Target, an ATPase from Micrococcaceae: MDTGKQDAIEATIDIDATAEAVWKLVSEPGWFINGGAITTHRIETNGAFSTVHDAIYGTFEFETVTLDAPRYAAFRSLGGDEWDDPIPNTLVEFWVEDTHSGAIRLRVAESGFAAFSEEDHARVINTNTQAWDAEMLAAQRHLSGK

Starting design, an 84-residue minibinder: SLSLQEEIERIIVAYAKYGKLPGEEIVNQAIEEILRVAREKGYSRDEVAEGVRRAAAKLRESKNPRIRWVAENVEKELLARLAQ

Modelled complex:
């Protein structure tokens, strides 16, 4: 743990969908790379590593760490090869949980932000916190009734 | 110290680097930071308008499509706000 910098972001949403439908979405590397609406990506996979191509946001690299269908997925978000300076890796984890209401609870945690520079840390925490909230809503809208 | 143009370029690039939000949100956050920096350093509205025009013109040359997209939209939206 660094000198008090926040390391993790968490978000949660309940979705009126089956666990299998939620799993199909969240088990795809980089499903959350979008502008707030679920979209299709061109993905090239080699072993555990996937390269995700988005027409607006560029190319992202992920390492699949764990796929425990239909309940838990973990990906290492690699810093990307488009930038001159290294961007630290983060770990992105998804949980697909039953609720007593019959809805499915999707939880996300992204961690590793303590390794970011002081200059980048506040921006990335603020941006990615809002991004996860938006992506949870996008998942809900996309999957509801499925 | 950085010129206003250079500060705006740096801010735009920073948000392009990490932006996963819908376009309006990353553009809004970049604009808010630009305006905060300008206020803290005493730049006028006219100086901010000229600075963002110059920053966007330079960043339009970037080979990174995310940088080009954010720069274009920050310019458009910031100039609209400054005109109000």
């Amino acid at each position: 743990m660094d000198t008090g910098k926040q390391d993790a972001i968490e978000a949660t949403i309940d979705i009126d969908a089956t666990a299998e439908a939620v799993w199909k979405l969240v088990s795809e590397p980089g499903w959350f790379i979008n502008g707030g609406a679920i979209t299709t990506h061109r993905i090239e996979t080699n072993g555990a590593f996937s390269t995700v191509h988005d027409a607006i946001y560029g190319t992202f690299e992920f390492e699949t760490v764990t796929l425990d269908a239909p309940r838990y997925a973990a990906f290492r978000s690699l810093g990307g090869d488009e930038w001159d300076d290294p961007i630290p890796n983060t770990l992105v984890e998804f949980w697909v949980e039953d609720t007593h209401s019959g809805a499915i609870r999707l939880r996300v945690a992204e961690s590793g932000f303590a390794a970011f520079s002081e200059e980048d840390h506040a921006r990335v925490i603020n941006t990615n916190t809002q991004a996860w909230d938006a992506e949870m809503l996008a998942a809900q809208r996309h999957l509801s009734g499925k | 110290s950085l010129s206003l143009q250079e500060e705006i370029e740096r801010i735009i690039v920073a948000y392009a680097k990490y932006g996963k939000l819908p376009g309006e949100e990353i553009v809004n956050q970049a604009i808010e930071e630009i305006l905060r920096v300008a206020r803290e350093k005493g730049y006028s509205r006219d100086e901010v308008a000229e600075g963002v025009r110059r920053a966007a013109a330079k960043l339009r040359e970037s080979k990174n499509p995310r940088i080009r997209w954010v720069a274009e939209n920050v310019e458009k939206e910031l100039l609209a706000r400054l005109a109000q």

The site combined a helical face of the target, including Asp120, Arg123, Thr127 and Ala131, with nonpolar loop and strand residues such as Tyr57, Phe60, Trp83, Ile87 and Phe116. The starting binder met it with helices 1 and 2, the loop between them, and the region around the start of helix 4. All structures and outcomes here came from computational prediction, and none was measured in an experiment. Each variant was made from, and compared with, the best design so far, called the incumbent. Mutations always refer to the binder.

Glu33Asp reduced predicted binding. In the starting design, Glu33 on binder helix 2 formed a salt bridge with target Arg123. Aspartate keeps the charge but is one methylene shorter, so it may have reached the arginine less easily. The variant could not be placed reliably on the target, which left that explanation unconfirmed.

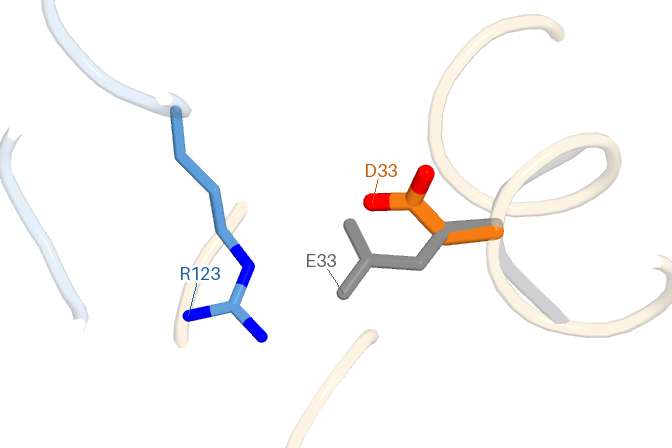
Glu33Asp overlaid on the earlier pose beside target Arg123, with the old side chain in gray, the new one in orange and the target in blue. Throughout, dashed lines are the polar contacts of just the one model drawn; the text goes by what most predictions agree on, which may be fewer bonds.

With Gly19His + Glu33Gln, computed binding went down. Binder Gly19, in the loop after helix 1, had only grazed target Tyr57 and Thr127. Histidine added bulk there, while glutamine removed the charge that had paired with target Arg123. Either could have been responsible, and the modelled complex was too uncertain to show the new contacts.

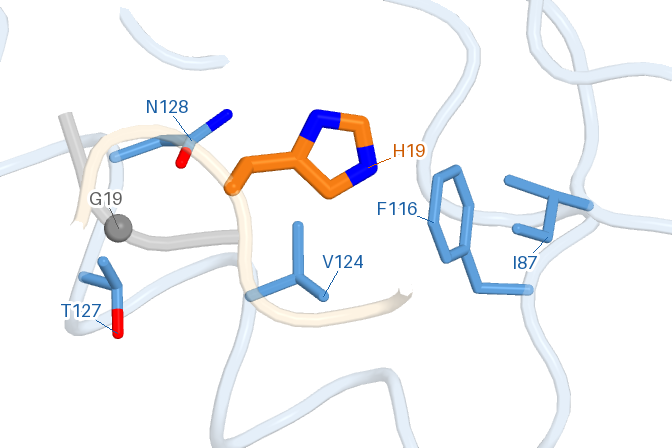
Gly19His among target Ile87, Phe116, Val124, Thr127 and Asn128.

Glu33Ile gave a large predicted loss. Again no dependable binding geometry emerged. Isoleucine can offer target Arg123 neither a charge nor a side-chain hydrogen bond, which may explain why it fared worse than aspartate. The starting design remained the incumbent.

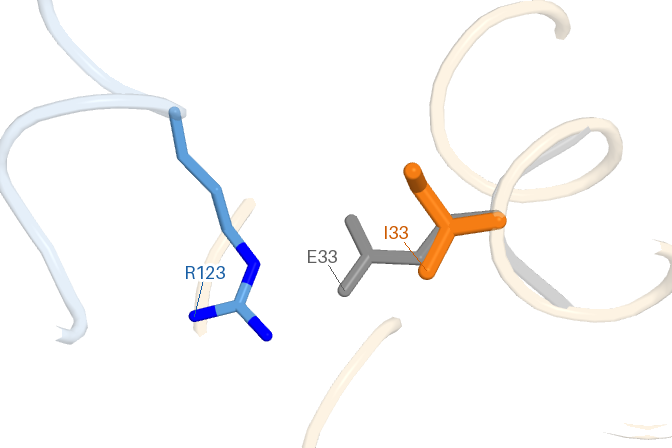
Glu33Ile overlaid on the earlier pose, with target Arg123.

Arg66Lys left predicted binding essentially unchanged. On binder helix 4, the arginine had rested against target Tyr57 and Phe60 and donated a hydrogen bond to the Tyr57 backbone. Lysine kept the packing without that bond, and binder Trp69 gained contact with target Tyr57. A long, flexible cationic side chain appeared sufficient here, but the mutation was not carried forward.

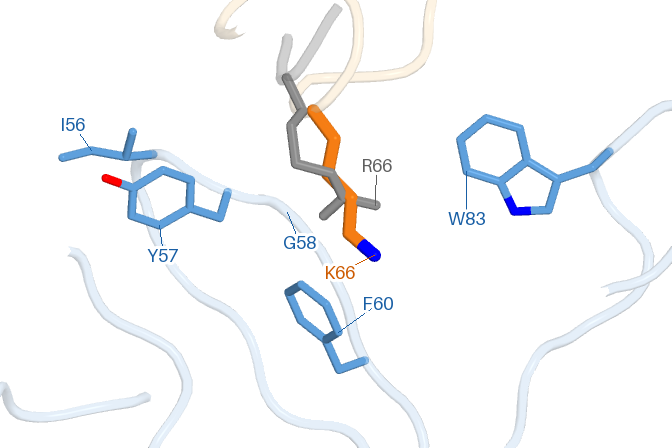
Arg66Lys with target Ile56, Tyr57, Gly58, Phe60 and Trp83.

Pro22Met improved predicted binding and gave a new incumbent. The binder's loop proline had contacted only target Gly35, whereas methionine also reached Ala131 and Ala134. Nearby, binder Lys20 gained a hydrogen bond to target Ser77, and binder Leu21 gained packing against target Asn128 and Trp132. The benefit may have come from the longer nonpolar side chain, or from freeing the loop of proline's backbone restraint.

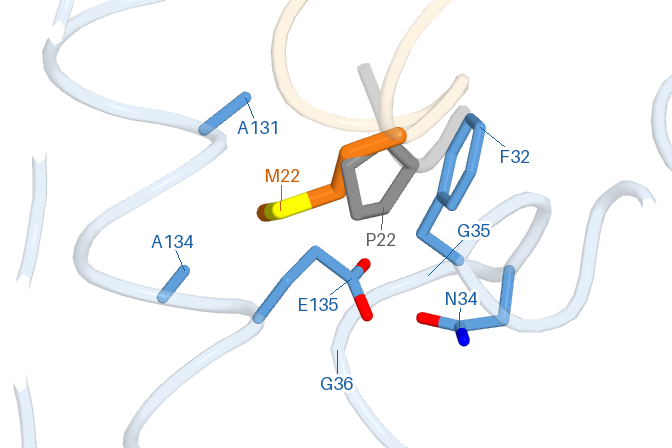
Pro22Met, with the old binder overlaid on the new pose, near target Gly35, Ala131 and Ala134.

Computed binding went up with Gly19Thr + Asn64Lys, and both mutations were kept. Threonine made light contact with target Phe60, where glycine had lacked a steady partner. In the loop before binder helix 4, lysine stayed against target Trp83 and replaced the asparagine's hydrogen bond to target Glu82 with one to that residue's backbone. Binder Met22 lost contact with target Gly35 and Ala134. These changes did not clearly explain the gain, and neither mutation was tested alone.

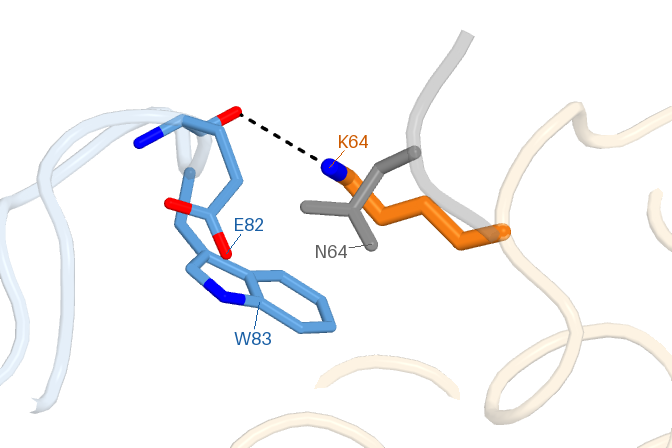
Asn64Lys beside target Glu82 and Trp83.

Tyr15Leu + Lys17Asn, both on helix 1, was expected to reduce affinity. Leucine retained the tyrosine's contact with target Arg123 but not Thr127, and asparagine retained the lysine's contact with target Ile87 but not Trp83. The hydrogen bond from binder Lys64 to the target Glu82 backbone also disappeared. The two shorter side chains probably covered the site less fully, though their effects could not be separated.

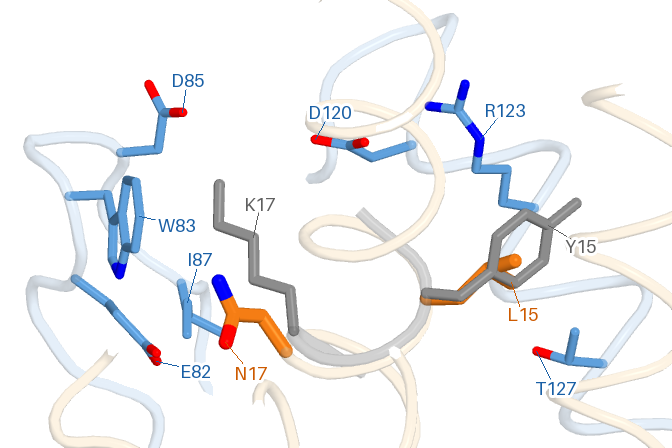
Tyr15Leu and Lys17Asn with target Trp83, Ile87, Arg123 and Thr127.

A large predicted loss followed Lys17Phe + Glu33Asp. Phenylalanine touched target Ile87 but lost the lysine's contact with Trp83. Aspartate still formed a salt bridge with target Arg123, yet the binder shifted, so that its Ala14 left that arginine and its Arg36 brought a positive charge close to it. Maintaining the bridge with a shorter acid may have displaced the binder, although the new aromatic ring could also have contributed.

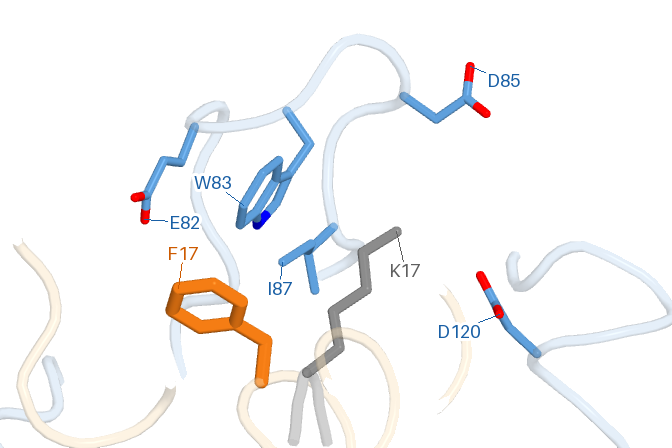
Lys17Phe near target Glu82, Trp83, Asp85, Ile87 and Asp120.

Tyr18Leu produced a predicted gain and joined the incumbent. At the end of binder helix 1, tyrosine had lain against target Ile87, Phe116, Asp120 and Val124, with a hydrogen bond to Asp120. Leucine gave up that bond and exchanged the Val124 contact for one with Arg123, while binder Pro65 came against target Tyr57. This partly hydrophobic patch seemed to accommodate a compact aliphatic side chain better than a phenol, even at the cost of a polar interaction.

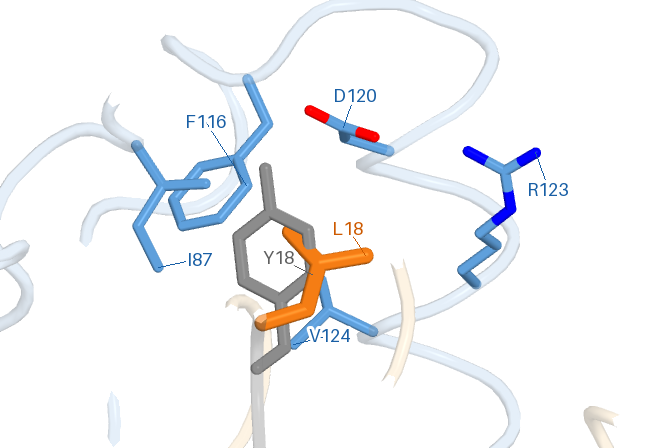
Tyr18Leu among target Ile87, Phe116, Asp120, Arg123 and Val124.

Predicted binding was reduced by Leu21Arg. The binder's loop leucine had nestled among target Phe32, Asn128, Ala131 and Trp132. Arginine contacted Ala131 and Glu135 instead, leaving the aromatic residues behind, and binder Lys20 lost its hydrogen bond to the target Leu78 backbone. A charged group was probably ill suited to this nonpolar recess, and a new salt bridge from binder Lys17 to target Asp120 did not compensate.

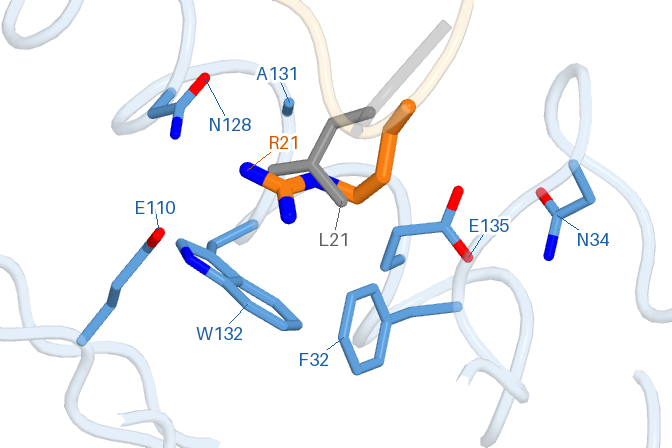
Leu21Arg with target Phe32, Asn128, Ala131, Trp132 and Glu135.

Computed binding fell sharply with Arg10His + Arg66Trp. On binder helix 1, Arg10 had formed a salt bridge with target Glu119 while lying near the like-charged Arg123, and histidine scarcely reached either. At binder position 66, tryptophan kept contact with target Tyr57 but lost Phe60 and a hydrogen bond to the Thr59 backbone. Binder Met22 and Pro65 also parted from target Tyr57. Disturbing two regions at once may account for the size of the loss.

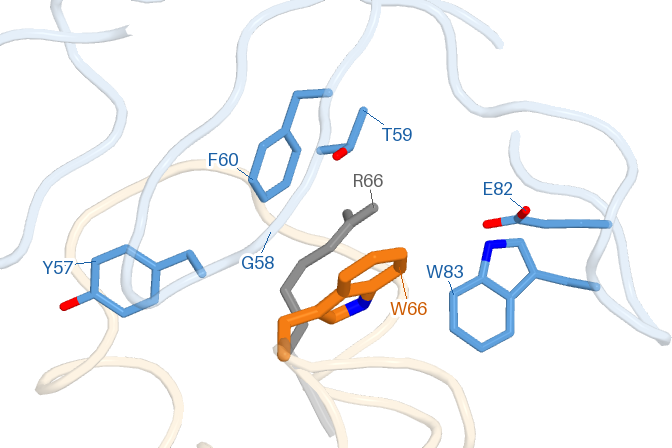
Arg66Trp near target Tyr57, Gly58, Thr59, Phe60 and Trp83.

Tyr15Phe + Glu25Ala was expected to enhance affinity and became the incumbent. Phenylalanine lay against target Arg123 as tyrosine had. On binder helix 2, alanine contacted target Ala131 where glutamate had contacted Gln130. Binder Arg10 lost both its salt bridge to target Glu119 and its unfavorable proximity to Arg123. Removing a hydroxyl and a carboxylate may have made the surface easier to bury, but the gain could be assigned only to the pair.

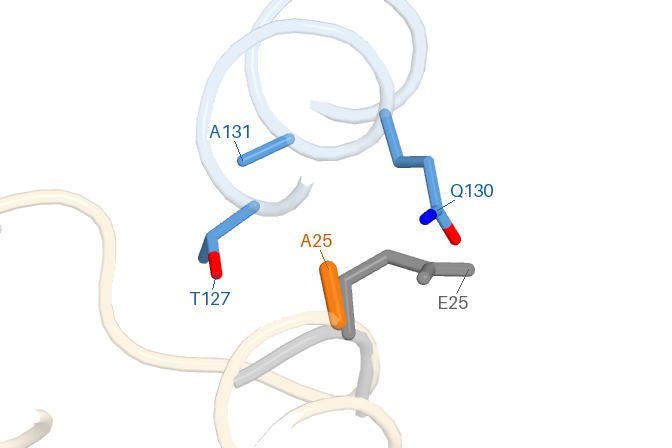
Glu25Ala beside target Thr127, Gln130 and Ala131.

Phe15Trp + Ile26Met greatly reduced predicted binding. Tryptophan kept the contact with target Arg123 and added Thr127. Methionine, on binder helix 2, also pressed against that threonine, which isoleucine had only brushed, and binder Lys20 lost its packing against target Ser77. The contacts alone did not explain so large a drop, although two side chains converging on one target residue may have crowded the interface.

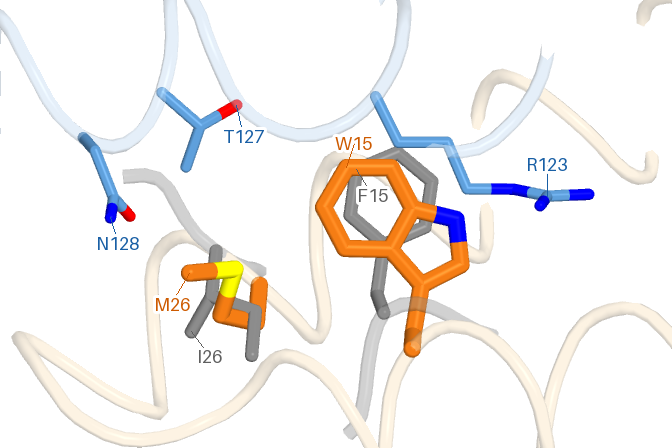
Phe15Trp and Ile26Met with target Arg123, Thr127 and Asn128.

For Lys20Ser + Met22Gln, the predicted loss was large. Binder Lys20 had extended along target Phe60, Phe62 and Ser77, hydrogen bonding to Ser77 and the Leu78 backbone, whereas serine merely skimmed target Phe32. Glutamine gave up the methionine's contact with target Tyr57 for a marginal one with Asn34. Binder Lys17, Leu18 and Leu21 lost interactions too, suggesting that the whole segment had loosened.

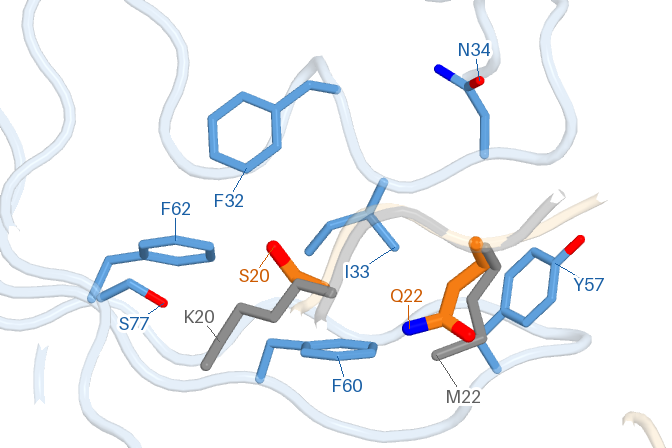
Lys20Ser and Met22Gln with target Phe32, Asn34, Tyr57, Phe60, Phe62 and Ser77.

Lys20Met made no appreciable difference to computed binding, and the incumbent kept its lysine. Methionine lacked the lysine's hydrogen bonds but preserved its packing against target Phe60, Phe62 and Ser77, and added Phe32. A long side chain lying along these rings therefore seemed more important than a positive charge, with extra nonpolar contact perhaps offsetting the missing bonds.

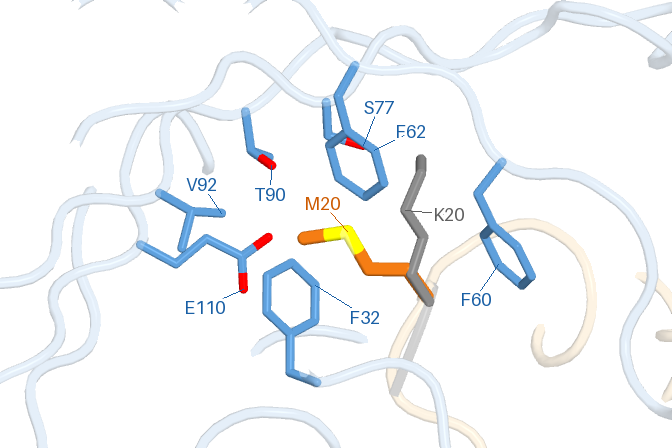
Lys20Met among target Phe32, Phe60, Phe62 and Ser77.

Thr19Gln + Lys20Gly lowered predicted binding. Glutamine surrendered the threonine's hydrogen bond to target Asn128 and took over part of the lysine's role, contacting target Phe60 and bonding to the Leu78 backbone. Glycine made only glancing contacts, and binder Leu18 drew away from target Phe116 and Asp120. A longer neighbor apparently could not replace the side chain missing from position 20.

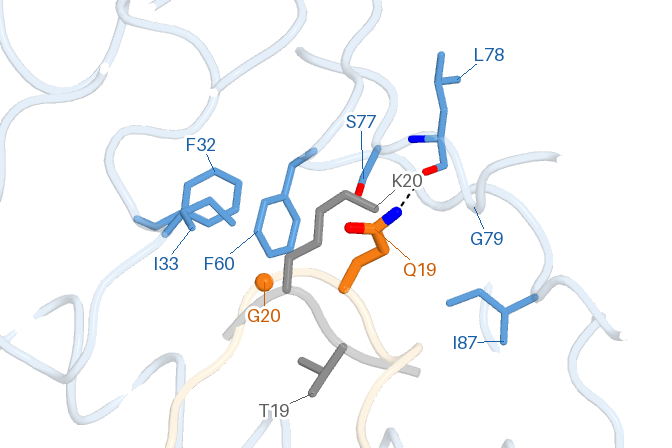
Thr19Gln and Lys20Gly near target Phe32, Ile33, Phe60, Ser77 and Leu78.

Computed binding went down with Leu21Tyr + Met22Trp. Of the leucine's target partners, tyrosine retained only Ala131, losing Phe32, Asn128 and Trp132. Tryptophan formed a main-chain hydrogen bond with the target Asn34 backbone but lacked the methionine's contact with Tyr57. Binder Thr19 and Lys20 also lost interactions, consistent with added bulk keeping the loop from seating fully.

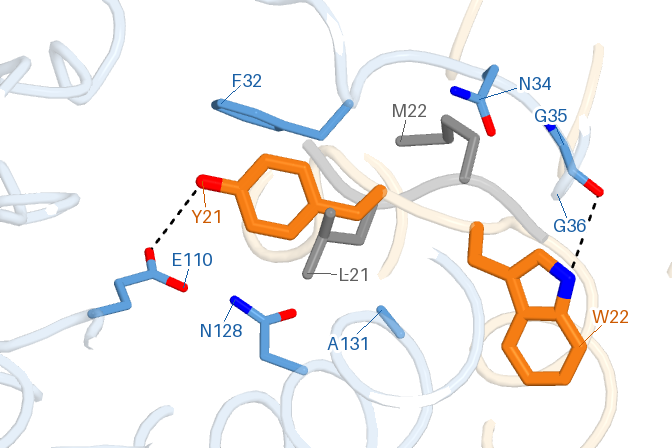
Leu21Tyr and Met22Trp with target Phe32, Asn34, Gly35, Asn128 and Ala131.

Phe15Glu resulted in a predicted loss. Glutamate replaced the ring's packing against target Arg123 with a salt bridge, and binder helix 2 gained contacts. However, binder Ala14 left that arginine, and binder Lys20 no longer lay against target Phe62 and Ser77. Because Arg123 already had an acidic partner in binder Glu33, a second may have been worth less than the nonpolar cover it displaced.

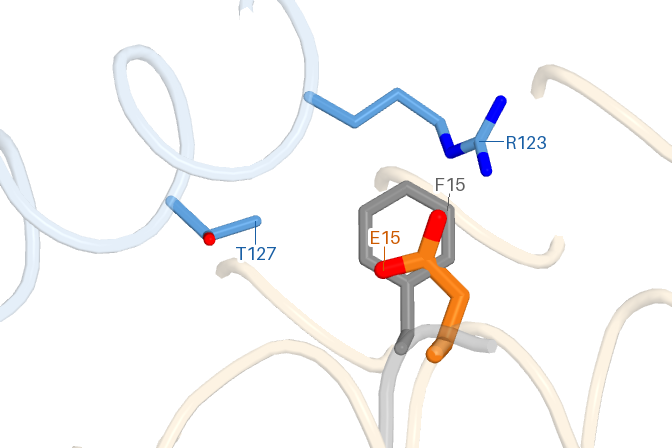
Phe15Glu beside target Arg123 and Thr127.

Predicted binding was about the same with Met22Tyr, which was not adopted. Tyrosine preserved the contact with target Tyr57, added Phe60 and made a backbone-to-backbone hydrogen bond with Asn34. Binder Thr19 and Leu21 gained contacts, while binder Lys20 lost packing against target Ser77. This tolerance of a ring at position 22 hinted that Leu21Tyr had been the costlier half of the earlier pair, although tryptophan was never tested alone.

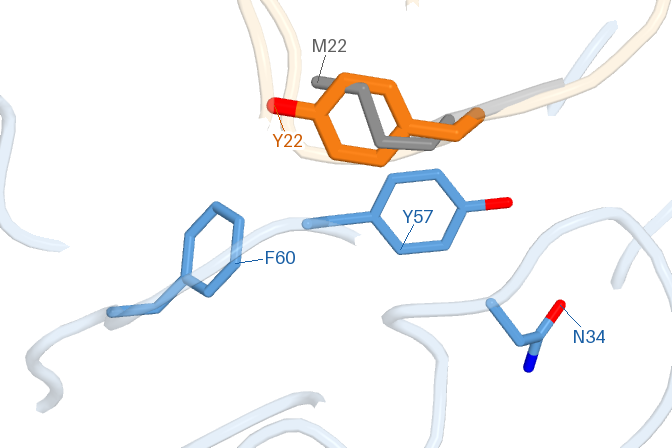
Met22Tyr with target Asn34, Tyr57 and Phe60.

The best design overall carried Tyr15Phe + Tyr18Leu + Gly19Thr + Pro22Met + Glu25Ala + Asn64Lys. Its predicted binding was greatly improved over the start, and its interface was modelled with confidence.

Final design: SLSLQEEIERIIVAFAKLTKLMGEAIVNQAIEEILRVAREKGYSRDEVAEGVRRAAAKLRESKKPRIRWVAENVEKELLARLAQ

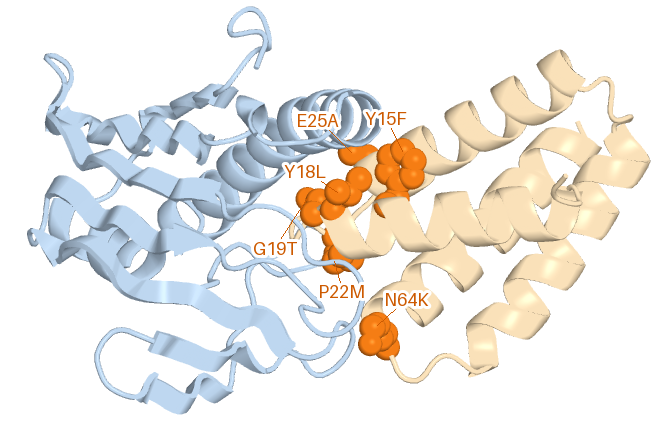
The final complex, with the target in pale blue, the binder in pale orange and the side chains that differ from the start as orange spheres.

Taken together, the predictions favored a binder that seated the end of helix 1 and the following loop closely against the target's nonpolar patches. Leucine suited binder position 18, against target Ile87 and Phe116, and position 21, against target Phe32 and Trp132. Position 20 called for a long side chain, lysine or methionine, along target Phe60 and Phe62. At position 22, methionine outperformed proline, and tyrosine served about as well as methionine. Target Arg123 was best met by a medium-sized aromatic ring at binder position 15 and a glutamate at position 33, while arginine or lysine at position 66 covered target Phe60. Binder Thr19, Ala25 and Lys64 ended up engaging target Asn128, Ala131 and Asp81, respectively, though each, like Phe15, had entered as half of a pair.

The predictions disfavored shortening the acid at binder position 33 or making it nonpolar, and likewise glutamate at 15 or arginine at 21. Variants with a very small residue at 20, asparagine or phenylalanine at 17, or bulkier rings at 15, 21 or 66 also fared poorly, although that evidence came from double mutants. A new salt bridge or additional contact generally brought no predicted benefit when existing close packing was lost along with it.